The target is the Mth938-like domain-containing protein from Sphingomonadales.

Target sequence, possibly a single domain of the protein: MELRRDDAGQGPIVTGFAGRGFRVRDDVFPGGLLLSPVRALAWTGAPSPDELTLAVLGDLLDVEPRPEFLLLGTGAGLRQPPRAFVRELEAKGIGVEVMDSRAAARAWGVLRAEERWIVAALLPL

Starting minibinder, 77 residues: RRRRAAEEAARSAEARRYARSRSLFLRYLKQFLRKAPEAGMSDERVTEIYAEFSRGAKNYGEKFNALQQLLHELEAQ

A model of the two together, with the target as the first chain:
């Protein structure tokens, strides 16, 4: 029976990489990727890491309950987001944890397997 | 008023300690996820071993300790 497998999938996981993009199970996202516990969305218009604002996250943060932190993938290499971006998320009670995007994609799987209530925004590789 | 300010400072300090422990855990998780494939572990194996070693860990500090042990064991091979 497939019941447990669908429930154990409890939302998207990154299963691989394709070009500068990501595989999420059977779907390919050729650019940036937004992840929540329940969905994966193409992150269209994802900016450079230095120009991140809350506006570019769309409705990613509109999850109930509030996510513990945003896992931010900054592309092929590690880059720091603007301080204002981090401060605004922290003011909402949402932490920010930063990795390059490959590391973030792998960490997402492990963290979601532990049922951590988080969101992610992954810039293209 | 002094009591309120002290309570806010204590909550802020606790939040910072929590965030630091989370960041430390994630730094070691990143190392583990990088090194395990180099030791020949599949992604499935990596997930299974991490879950086994972190079973029962209740906070980021305990998870960090489990990761340190896993990294030490990988380096001992």
């Amino acid at each position: 029976m497939e019941l447990r497998r669908d429930d154990a999938g409890q939302g998207p996981i990154v299963t691989g990489f394709a070009g500068r993009g990501f595989r999420v199970r059977d779907d390919v996202f050729p650019g940036g990727l937004l992840l929540s516990p329940v969905r994966a969305l193409a992150w269209t218009g994802a900016p450079s890491p230095d120009e991140l604002t809350l506006a570019v996250l769309g409705d990613l943060l509109d999850v109930e309950p509030r996510p513990e932190f945003l896992l931010l993938g900054t592309g092929a290499g590690l880059r720091q987001p603007p301080r204002a971006f981090v401060r605004e998320l922290e003011a909402k009670g949402i932490g920010v944890e930063v990795m390059d995007s490959r590391a973030a994609a792998r960490a997402w799987g492990v963290l979601r397997a532990e049922e951590r209530w988080i969101v992610a925004a992954l810039l293209p590789l | 008023r002094r009591r309120r300010a002290a309570e806010e400072a204590a909550r802020s300090a606790e939040a910072r300690r929590y965030a630091r422990s989370r960041s430390l855990f994630l730094r070691y998780l990143k190392q583990f996820l990088r090194k395990a494939p180099e030791a020949g572990m599949s992604d499935e194996r990596v997930t299974e071993i991490y879950a086994e070693f972190s079973r029962g860990a209740k906070n980021y500090g305990e998870k960090f300790n489990a990761l340190q042990q896993l990294l030490h064991e990988l380096e001992a091979q």

All structures and effects on binding described here are computed predictions, not measurements.

Trial 1 changes the binder's Lys30 to Arg, which is expected to leave the complex about as strong as that of the starting design. On helix 1, the lysine rests against target Ala103. Arginine keeps that contact, reaches target Met99 and forms a salt bridge with target Asp100. The added contacts bring no clear gain, and the starting design remains the running best.

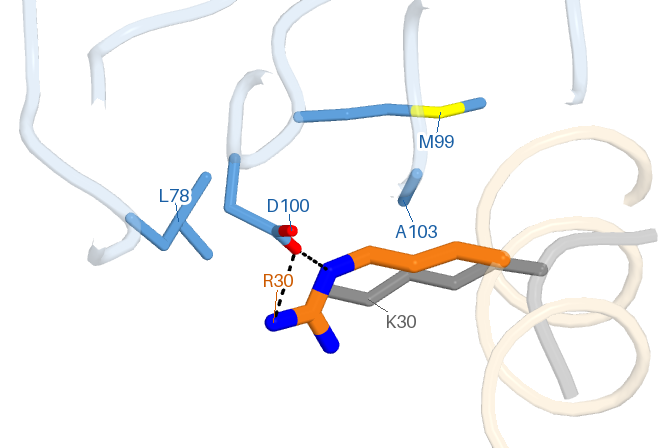
Binder Lys30 to Arg, with the old side chain in gray, the new one in orange, and target Leu78, Met99, Asp100 and Ala103 in blue. Dashes in these pictures mark polar contacts in a single prediction; a bond that most other predictions lack is treated as absent in the text.

In trial 2, the predicted binding of the Ala6 to Arg variant parallels that of the running best. Neither side chain makes a lasting contact with the target from this early position in helix 1, and the substitution is not kept.

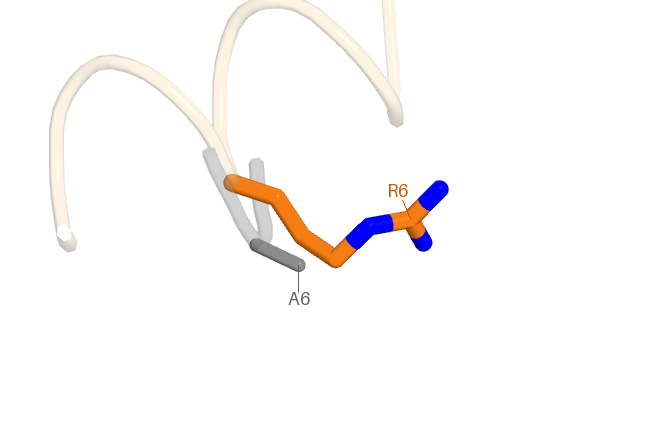
Binder Ala6 to Arg, with no target residue close enough to draw.

In trial 3, the Phe25 to Tyr change seems to do nothing for modelled binding. The helix 1 phenylalanine lies against target Leu111, whereas tyrosine only grazes target Val110, Leu111 and Glu114. The added hydroxyl finds no steady partner, and the binder keeps Phe25.

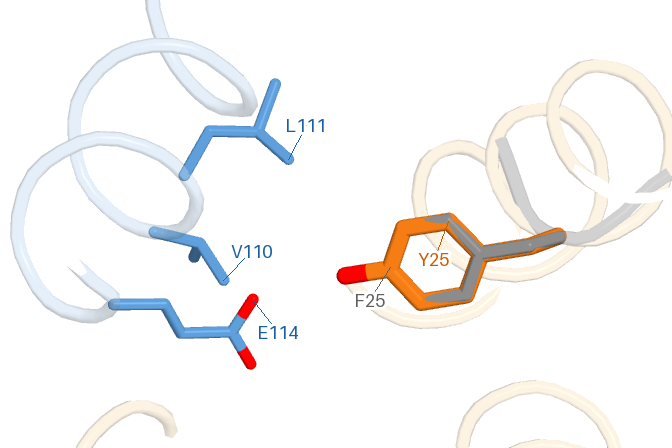
Binder Phe25 to Tyr, with target Val110, Leu111 and Glu114.

In trial 4, there is reason to expect that Tyr60 to Val makes binding much weaker. From helix 3, the tyrosine lies against target Glu68 and Arg116, both in loops, and hydrogen bonds to each. The variant cannot be placed reliably on the target, so its contacts are unknown. Valine is short and has no hydroxyl, so it probably cannot serve these charged partners.

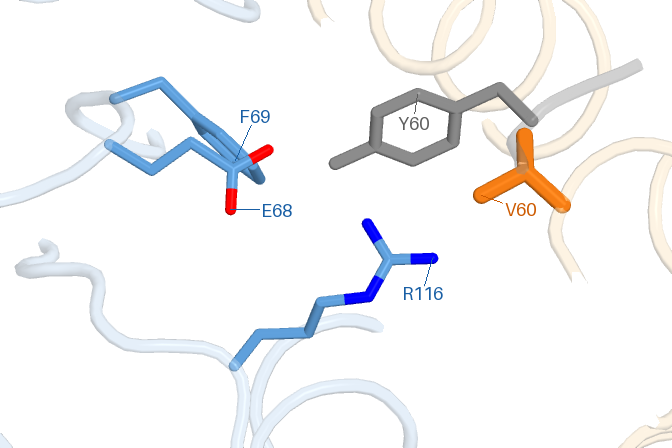
Binder Tyr60 to Val, with target Glu68, Phe69 and Arg116.

Trial 5 changes Asp43 to Phe, which is expected to strengthen the complex. The aspartate on helix 2 has no stable partner in the target. Phenylalanine settles against target Val14, the strand residues Thr15, Gly16 and Phe17, and the helical Ala105 and Arg106. Binder Pro37 also meets target Arg106, while binder Leu29 loses its packing with target Ala107, as does binder Tyr60 with target Glu68. Burying a nonpolar ring in a largely unused site likely outweighs those losses. This variant becomes the running best.

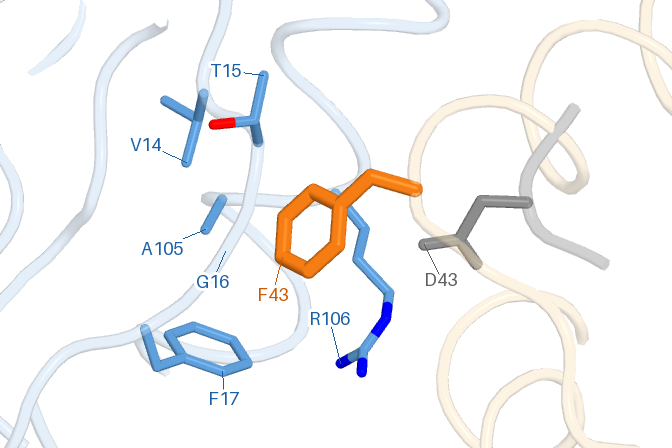
Binder Asp43 to Phe, with target Val14, Thr15, Gly16, Phe17, Ala105 and Arg106.

In trial 6, the Ser23 to Ala variant matches the running best in predicted binding. The helix 1 serine hydrogen bonds to target Glu97, which alanine merely brushes. That bond appears dispensable, perhaps because binder Arg22 already pairs with the same glutamate. The serine stays.

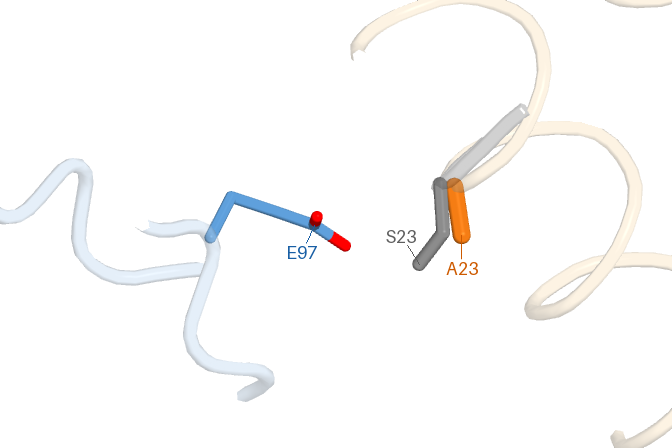
Binder Ser23 to Ala, with target Glu97.

In trial 7, the Ser54 to Lys change seems to hurt modelled binding badly. The serine on helix 2 hardly reaches target Glu114, while lysine lies against it and forms a salt bridge. These contacts look favorable and do not explain the loss. One possibility is that a long, positive side chain crowds a site already served by binder Tyr50 and Lys63.

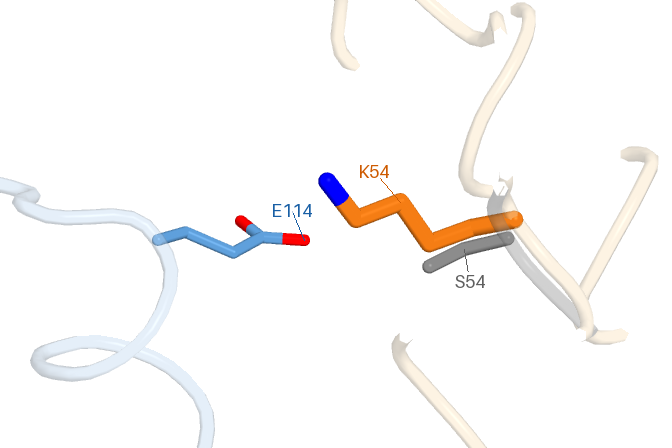
Binder Ser54 to Lys, with target Glu114.

In trial 8, there is reason to expect that Tyr50 to Asn makes binding weaker. The helix 2 tyrosine covers target Val110 and Glu114 and hydrogen bonds to the glutamate. Asparagine retains only the valine contact, probably for lack of reach. Elsewhere, binder Leu29 parts from target Leu111, and binder Tyr60 loses its hydrogen bond to target Arg116. New contacts from binder Leu33 and Thr47 to target Ala103 and Gly109, respectively, do not compensate.

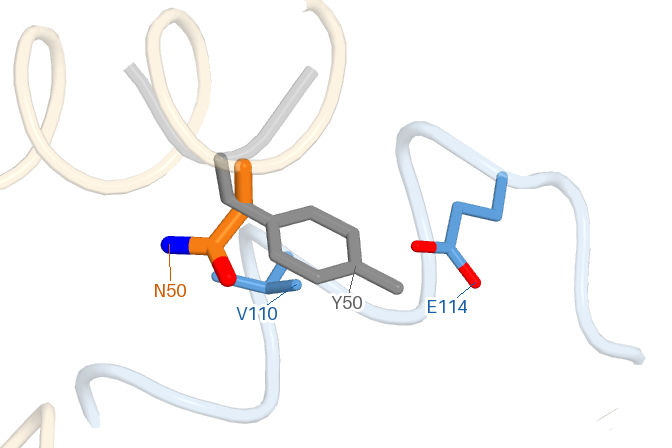
Binder Tyr50 to Asn, with target Val110 and Glu114.

Trial 9 changes Lys63 to Arg, which is expected to leave the strength of the complex essentially unchanged. From helix 3, either side chain leans on target Glu114 and forms a salt bridge with it, and either sits near the like charge of target Arg116. The two appear interchangeable, and lysine stays.

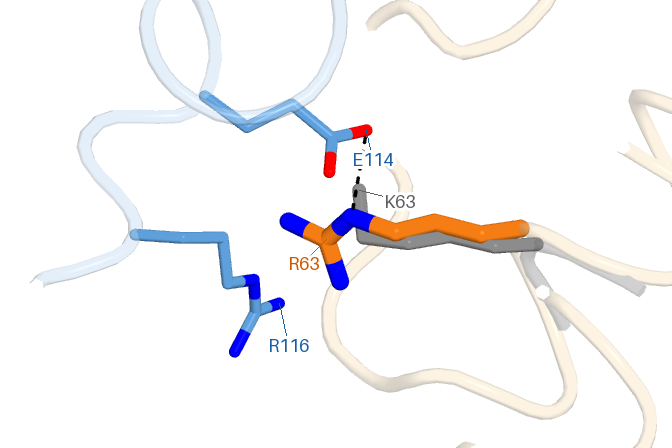
Binder Lys63 to Arg, with target Glu114 and Arg116.

In trial 10, the Phe43 to Tyr variant underperforms the running best in predicted binding. Tyrosine still touches target Arg106 and hydrogen bonds to the backbone of that residue and of target Gly109, but it gives up target Val14 through Phe17 and Ala105. Binder Pro37 also loses target Arg106, although binder Leu29, Lys30 and Tyr60 regain earlier packing. The hydroxyl's need for a polar partner may draw the ring out of the site that phenylalanine fills.

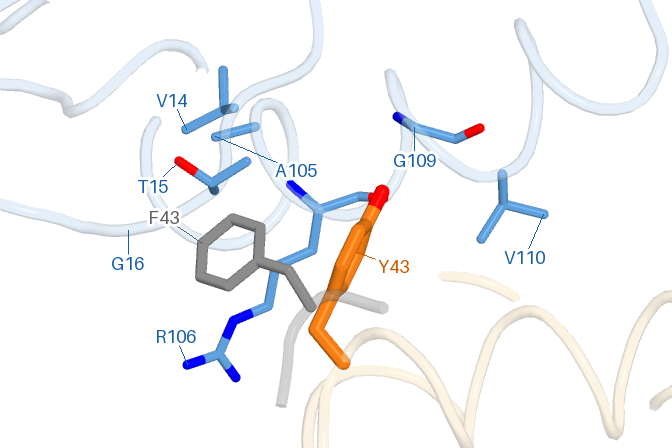
Binder Phe43 to Tyr, with target Val14, Thr15, Gly16, Ala105, Arg106, Gly109 and Val110.

In trial 11, the Tyr18 to Arg change seems to hurt computed binding. The helix 1 tyrosine sits against target Glu68 and hydrogen bonds to it. Arginine could in principle pair with that glutamate, yet it makes no persistent target contact. Opposite charge alone is apparently no substitute for a well-placed ring and hydroxyl.

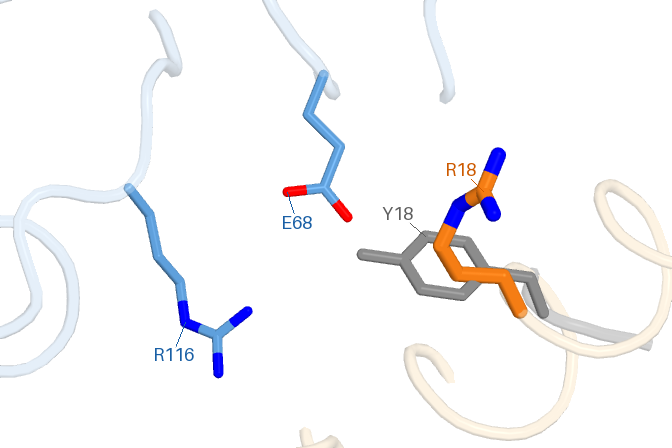
Binder Tyr18 to Arg, with target Glu68 and Arg116.

In trial 12, there is reason to expect that Ala19 to Asn makes binding neither stronger nor weaker. The helix 1 alanine only skims target Glu97, and asparagine holds no contact at all, so little is at stake. The substitution is not kept.

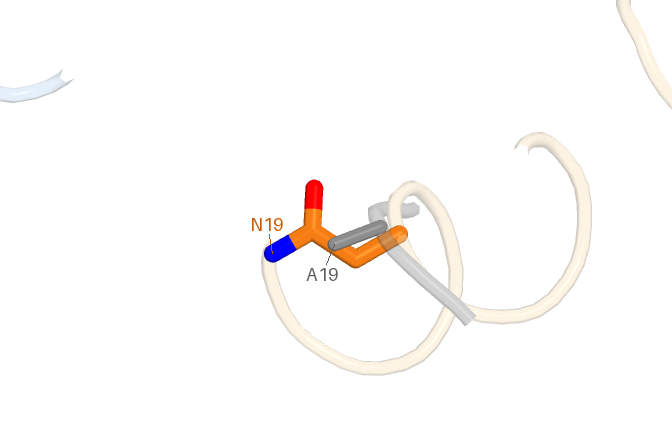
Binder Ala19 to Asn, with no target residue close enough to draw.

Trial 13 changes Leu26 to Phe, which is expected to strengthen the complex. From helix 1, both side chains touch the target's strand residues Phe69, Glu97 and Met99 and its helical Leu111. The larger, flat ring probably fills this mostly hydrophobic patch more fully. Binder Leu33 also gains target Ala103. The improvement comes even though target Glu68 loses its packing with binder Tyr18 and its salt bridge with binder Arg22, and target Glu97 loses its hydrogen bond with binder Ser23. The variant, carrying Phe26 alongside Phe43, becomes the running best.

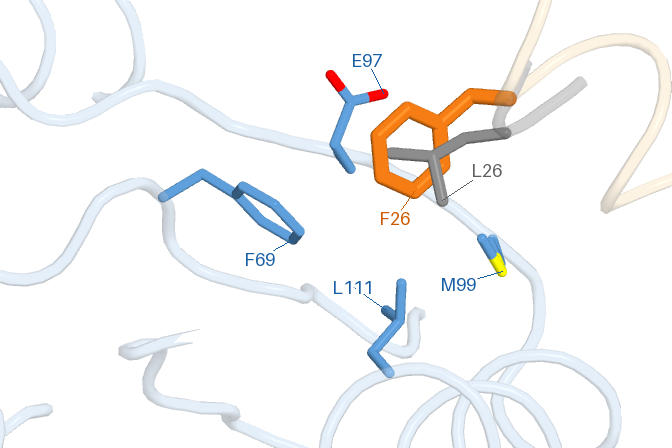
Binder Leu26 to Phe, with target Phe69, Glu97, Met99 and Leu111.

In trial 14, the Leu33 to Tyr variant falls far short of the running best in predicted binding. The helix 1 leucine fits against Ala103, Arg106 and Ala107 on the target's helix. Tyrosine keeps these, adding target Met99 and a hydrogen bond to the backbone of target Arg106. However, binder Pro37, Phe43 and Lys63 lose their packing with target Arg106, Gly16 and Glu114, respectively. This suggests that the bulkier ring disturbs the fit elsewhere.

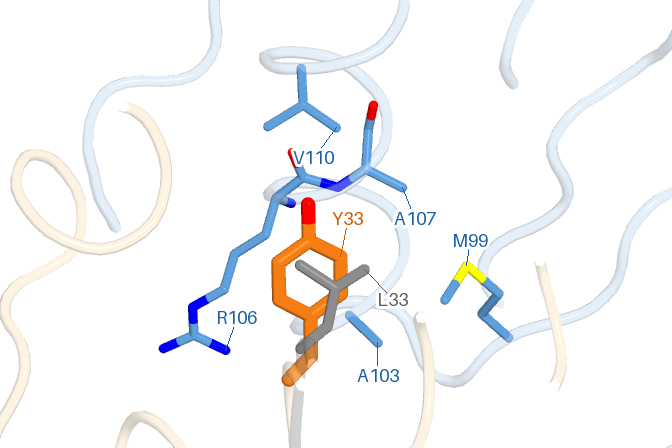
Binder Leu33 to Tyr, with target Met99, Ala103, Arg106, Ala107 and Val110.

In trial 15, the Ala6 to Arg change, now made on the current running best, seems to make no difference to modelled binding. As before, neither residue engages the target, and alanine stays.

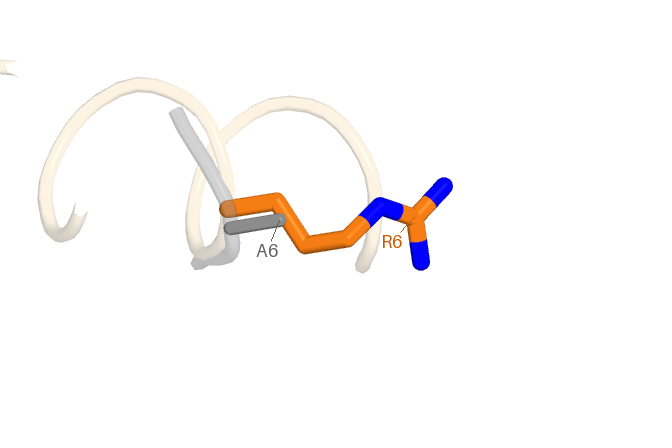
Binder Ala6 to Arg, with no target residue near enough to show.

In trial 16, there is reason to expect that Lys30 to Leu makes binding much weaker. In the running best, the lysine hydrogen bonds to the backbone of target Val98 and lies along target Met99. No dependable binding arrangement emerges for the variant. Leucine's side chain cannot donate a hydrogen bond, so it may leave that backbone group without a partner.

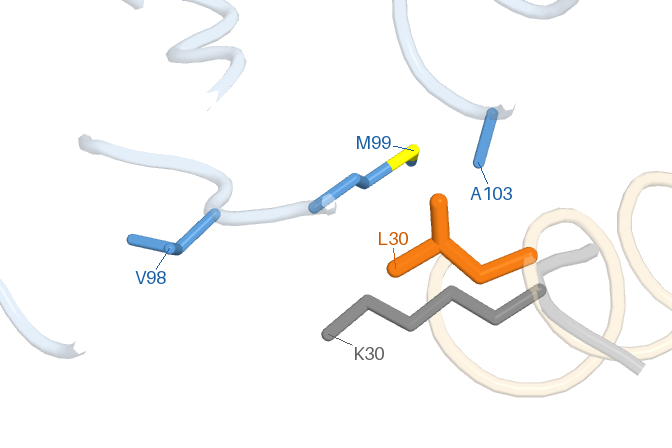
Binder Lys30 to Leu, with the variant laid onto the earlier design's pose beside target Val98, Met99 and Ala103.

Trial 17 changes Arg1 to Asn, which is expected to leave the complex about as stable as before. Neither residue holds on to the target from the loop at the binder's N-terminus, and the substitution is not kept.

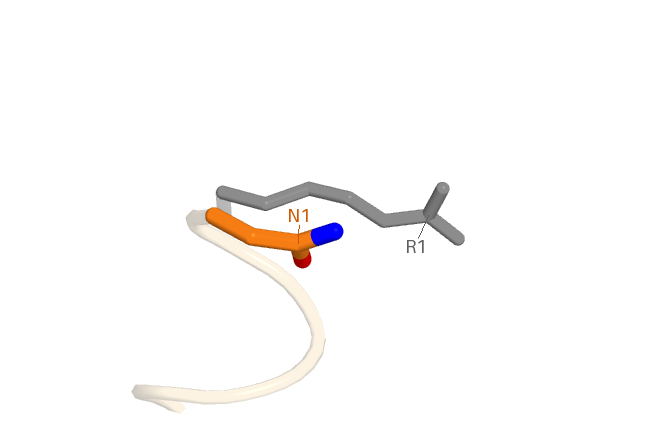
Binder Arg1 to Asn, with no target residue close enough to draw.

In trial 18, the predicted binding of the Lys30 to Arg variant parallels that of the running best. Arginine preserves lysine's hydrogen bond to the target Val98 backbone and its contact with target Met99. It adds a salt bridge to target Glu97, and binder Leu29 reaches target Met99. As in trial 1, an extra salt bridge brings no clear benefit, so lysine stays. Together with the leucine result, this suggests that either long, positive hydrogen bond donor will do.

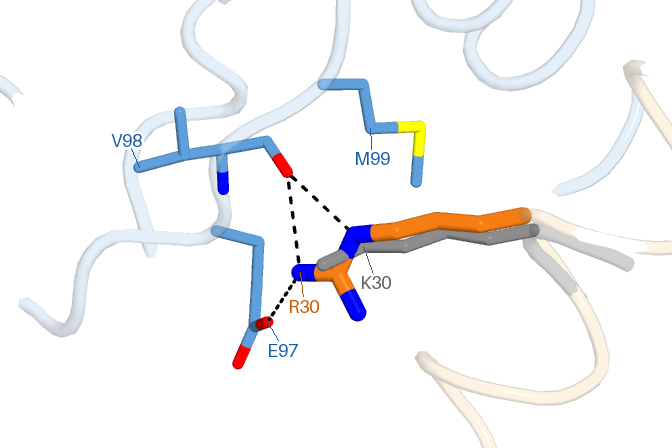
Binder Lys30 to Arg, with target Glu97, Val98 and Met99.

In trial 19, the Phe25 to Gly change seems to hurt computed binding severely. The contact with target Leu111 disappears with the ring, and binder Tyr60 loses its hydrogen bond to target Glu68. Since tyrosine is tolerated here with only light target contact, the ring may also support the binder's own structure, which glycine, a poor helix former, could loosen.

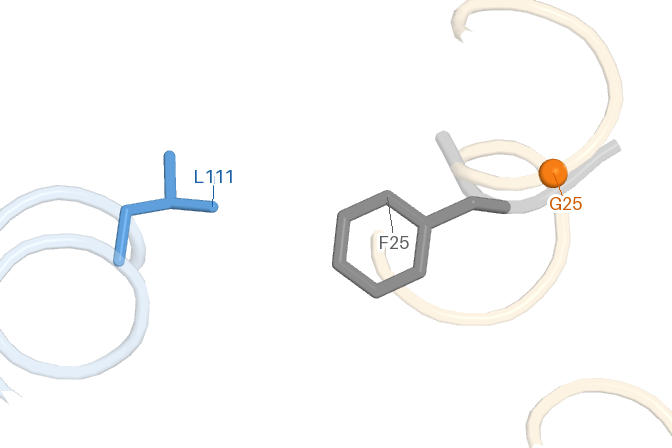
Binder Phe25 to Gly, with target Leu111.

The best design overall is that of trial 13, which carries Asp43 to Phe and Leu26 to Phe. It is predicted to bind far better than the starting design, and its interface is modelled with confidence.

Final sequence: RRRRAAEEAARSAEARRYARSRSLFFRYLKQFLRKAPEAGMSFERVTEIYAEFSRGAKNYGEKFNALQQLLHELEAQ

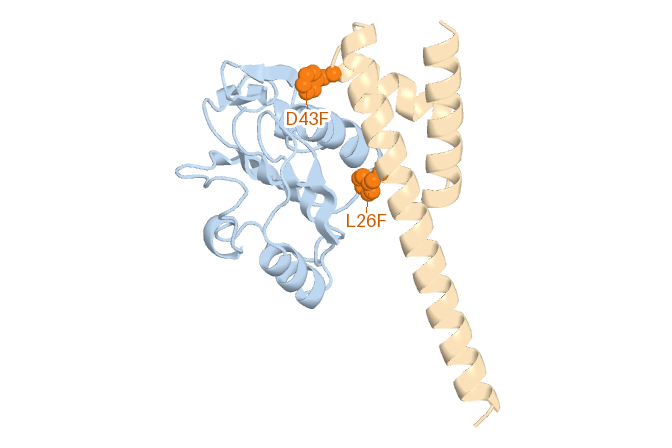
The whole final complex, with the target in pale blue, the binder in pale orange and the substituted binder side chains Phe26 and Phe43 as orange spheres.

Against this target, the predictions favor nonpolar rings at two sites: binder Phe43 against target Val14 through Phe17, Ala105 and Arg106, and binder Phe26 against target Phe69, Glu97, Met99 and Leu111. Along the target's helix, they favor an aromatic residue at binder position 25 and the moderate bulk of leucine at position 33. For the polar contacts, they favor tyrosines at binder position 18 for target Glu68, at 50 for target Glu114, and at 60 for target Glu68 and Arg116. Lysine or arginine suits binder position 30, by the target's Val98 backbone, and position 63, by target Glu114. The substitutions tried at binder positions 1, 6, 19 and 23 matter little.

The predictions disfavor removing the binder's rings at positions 18, 25, 50 or 60, adding a hydroxyl to Phe43, and placing tyrosine at 33, leucine at 30 or lysine at 54. An added salt bridge or hydrogen bond is not enough to improve predicted binding in these trials, where both gains come from a phenylalanine that appears to fit the target's surface.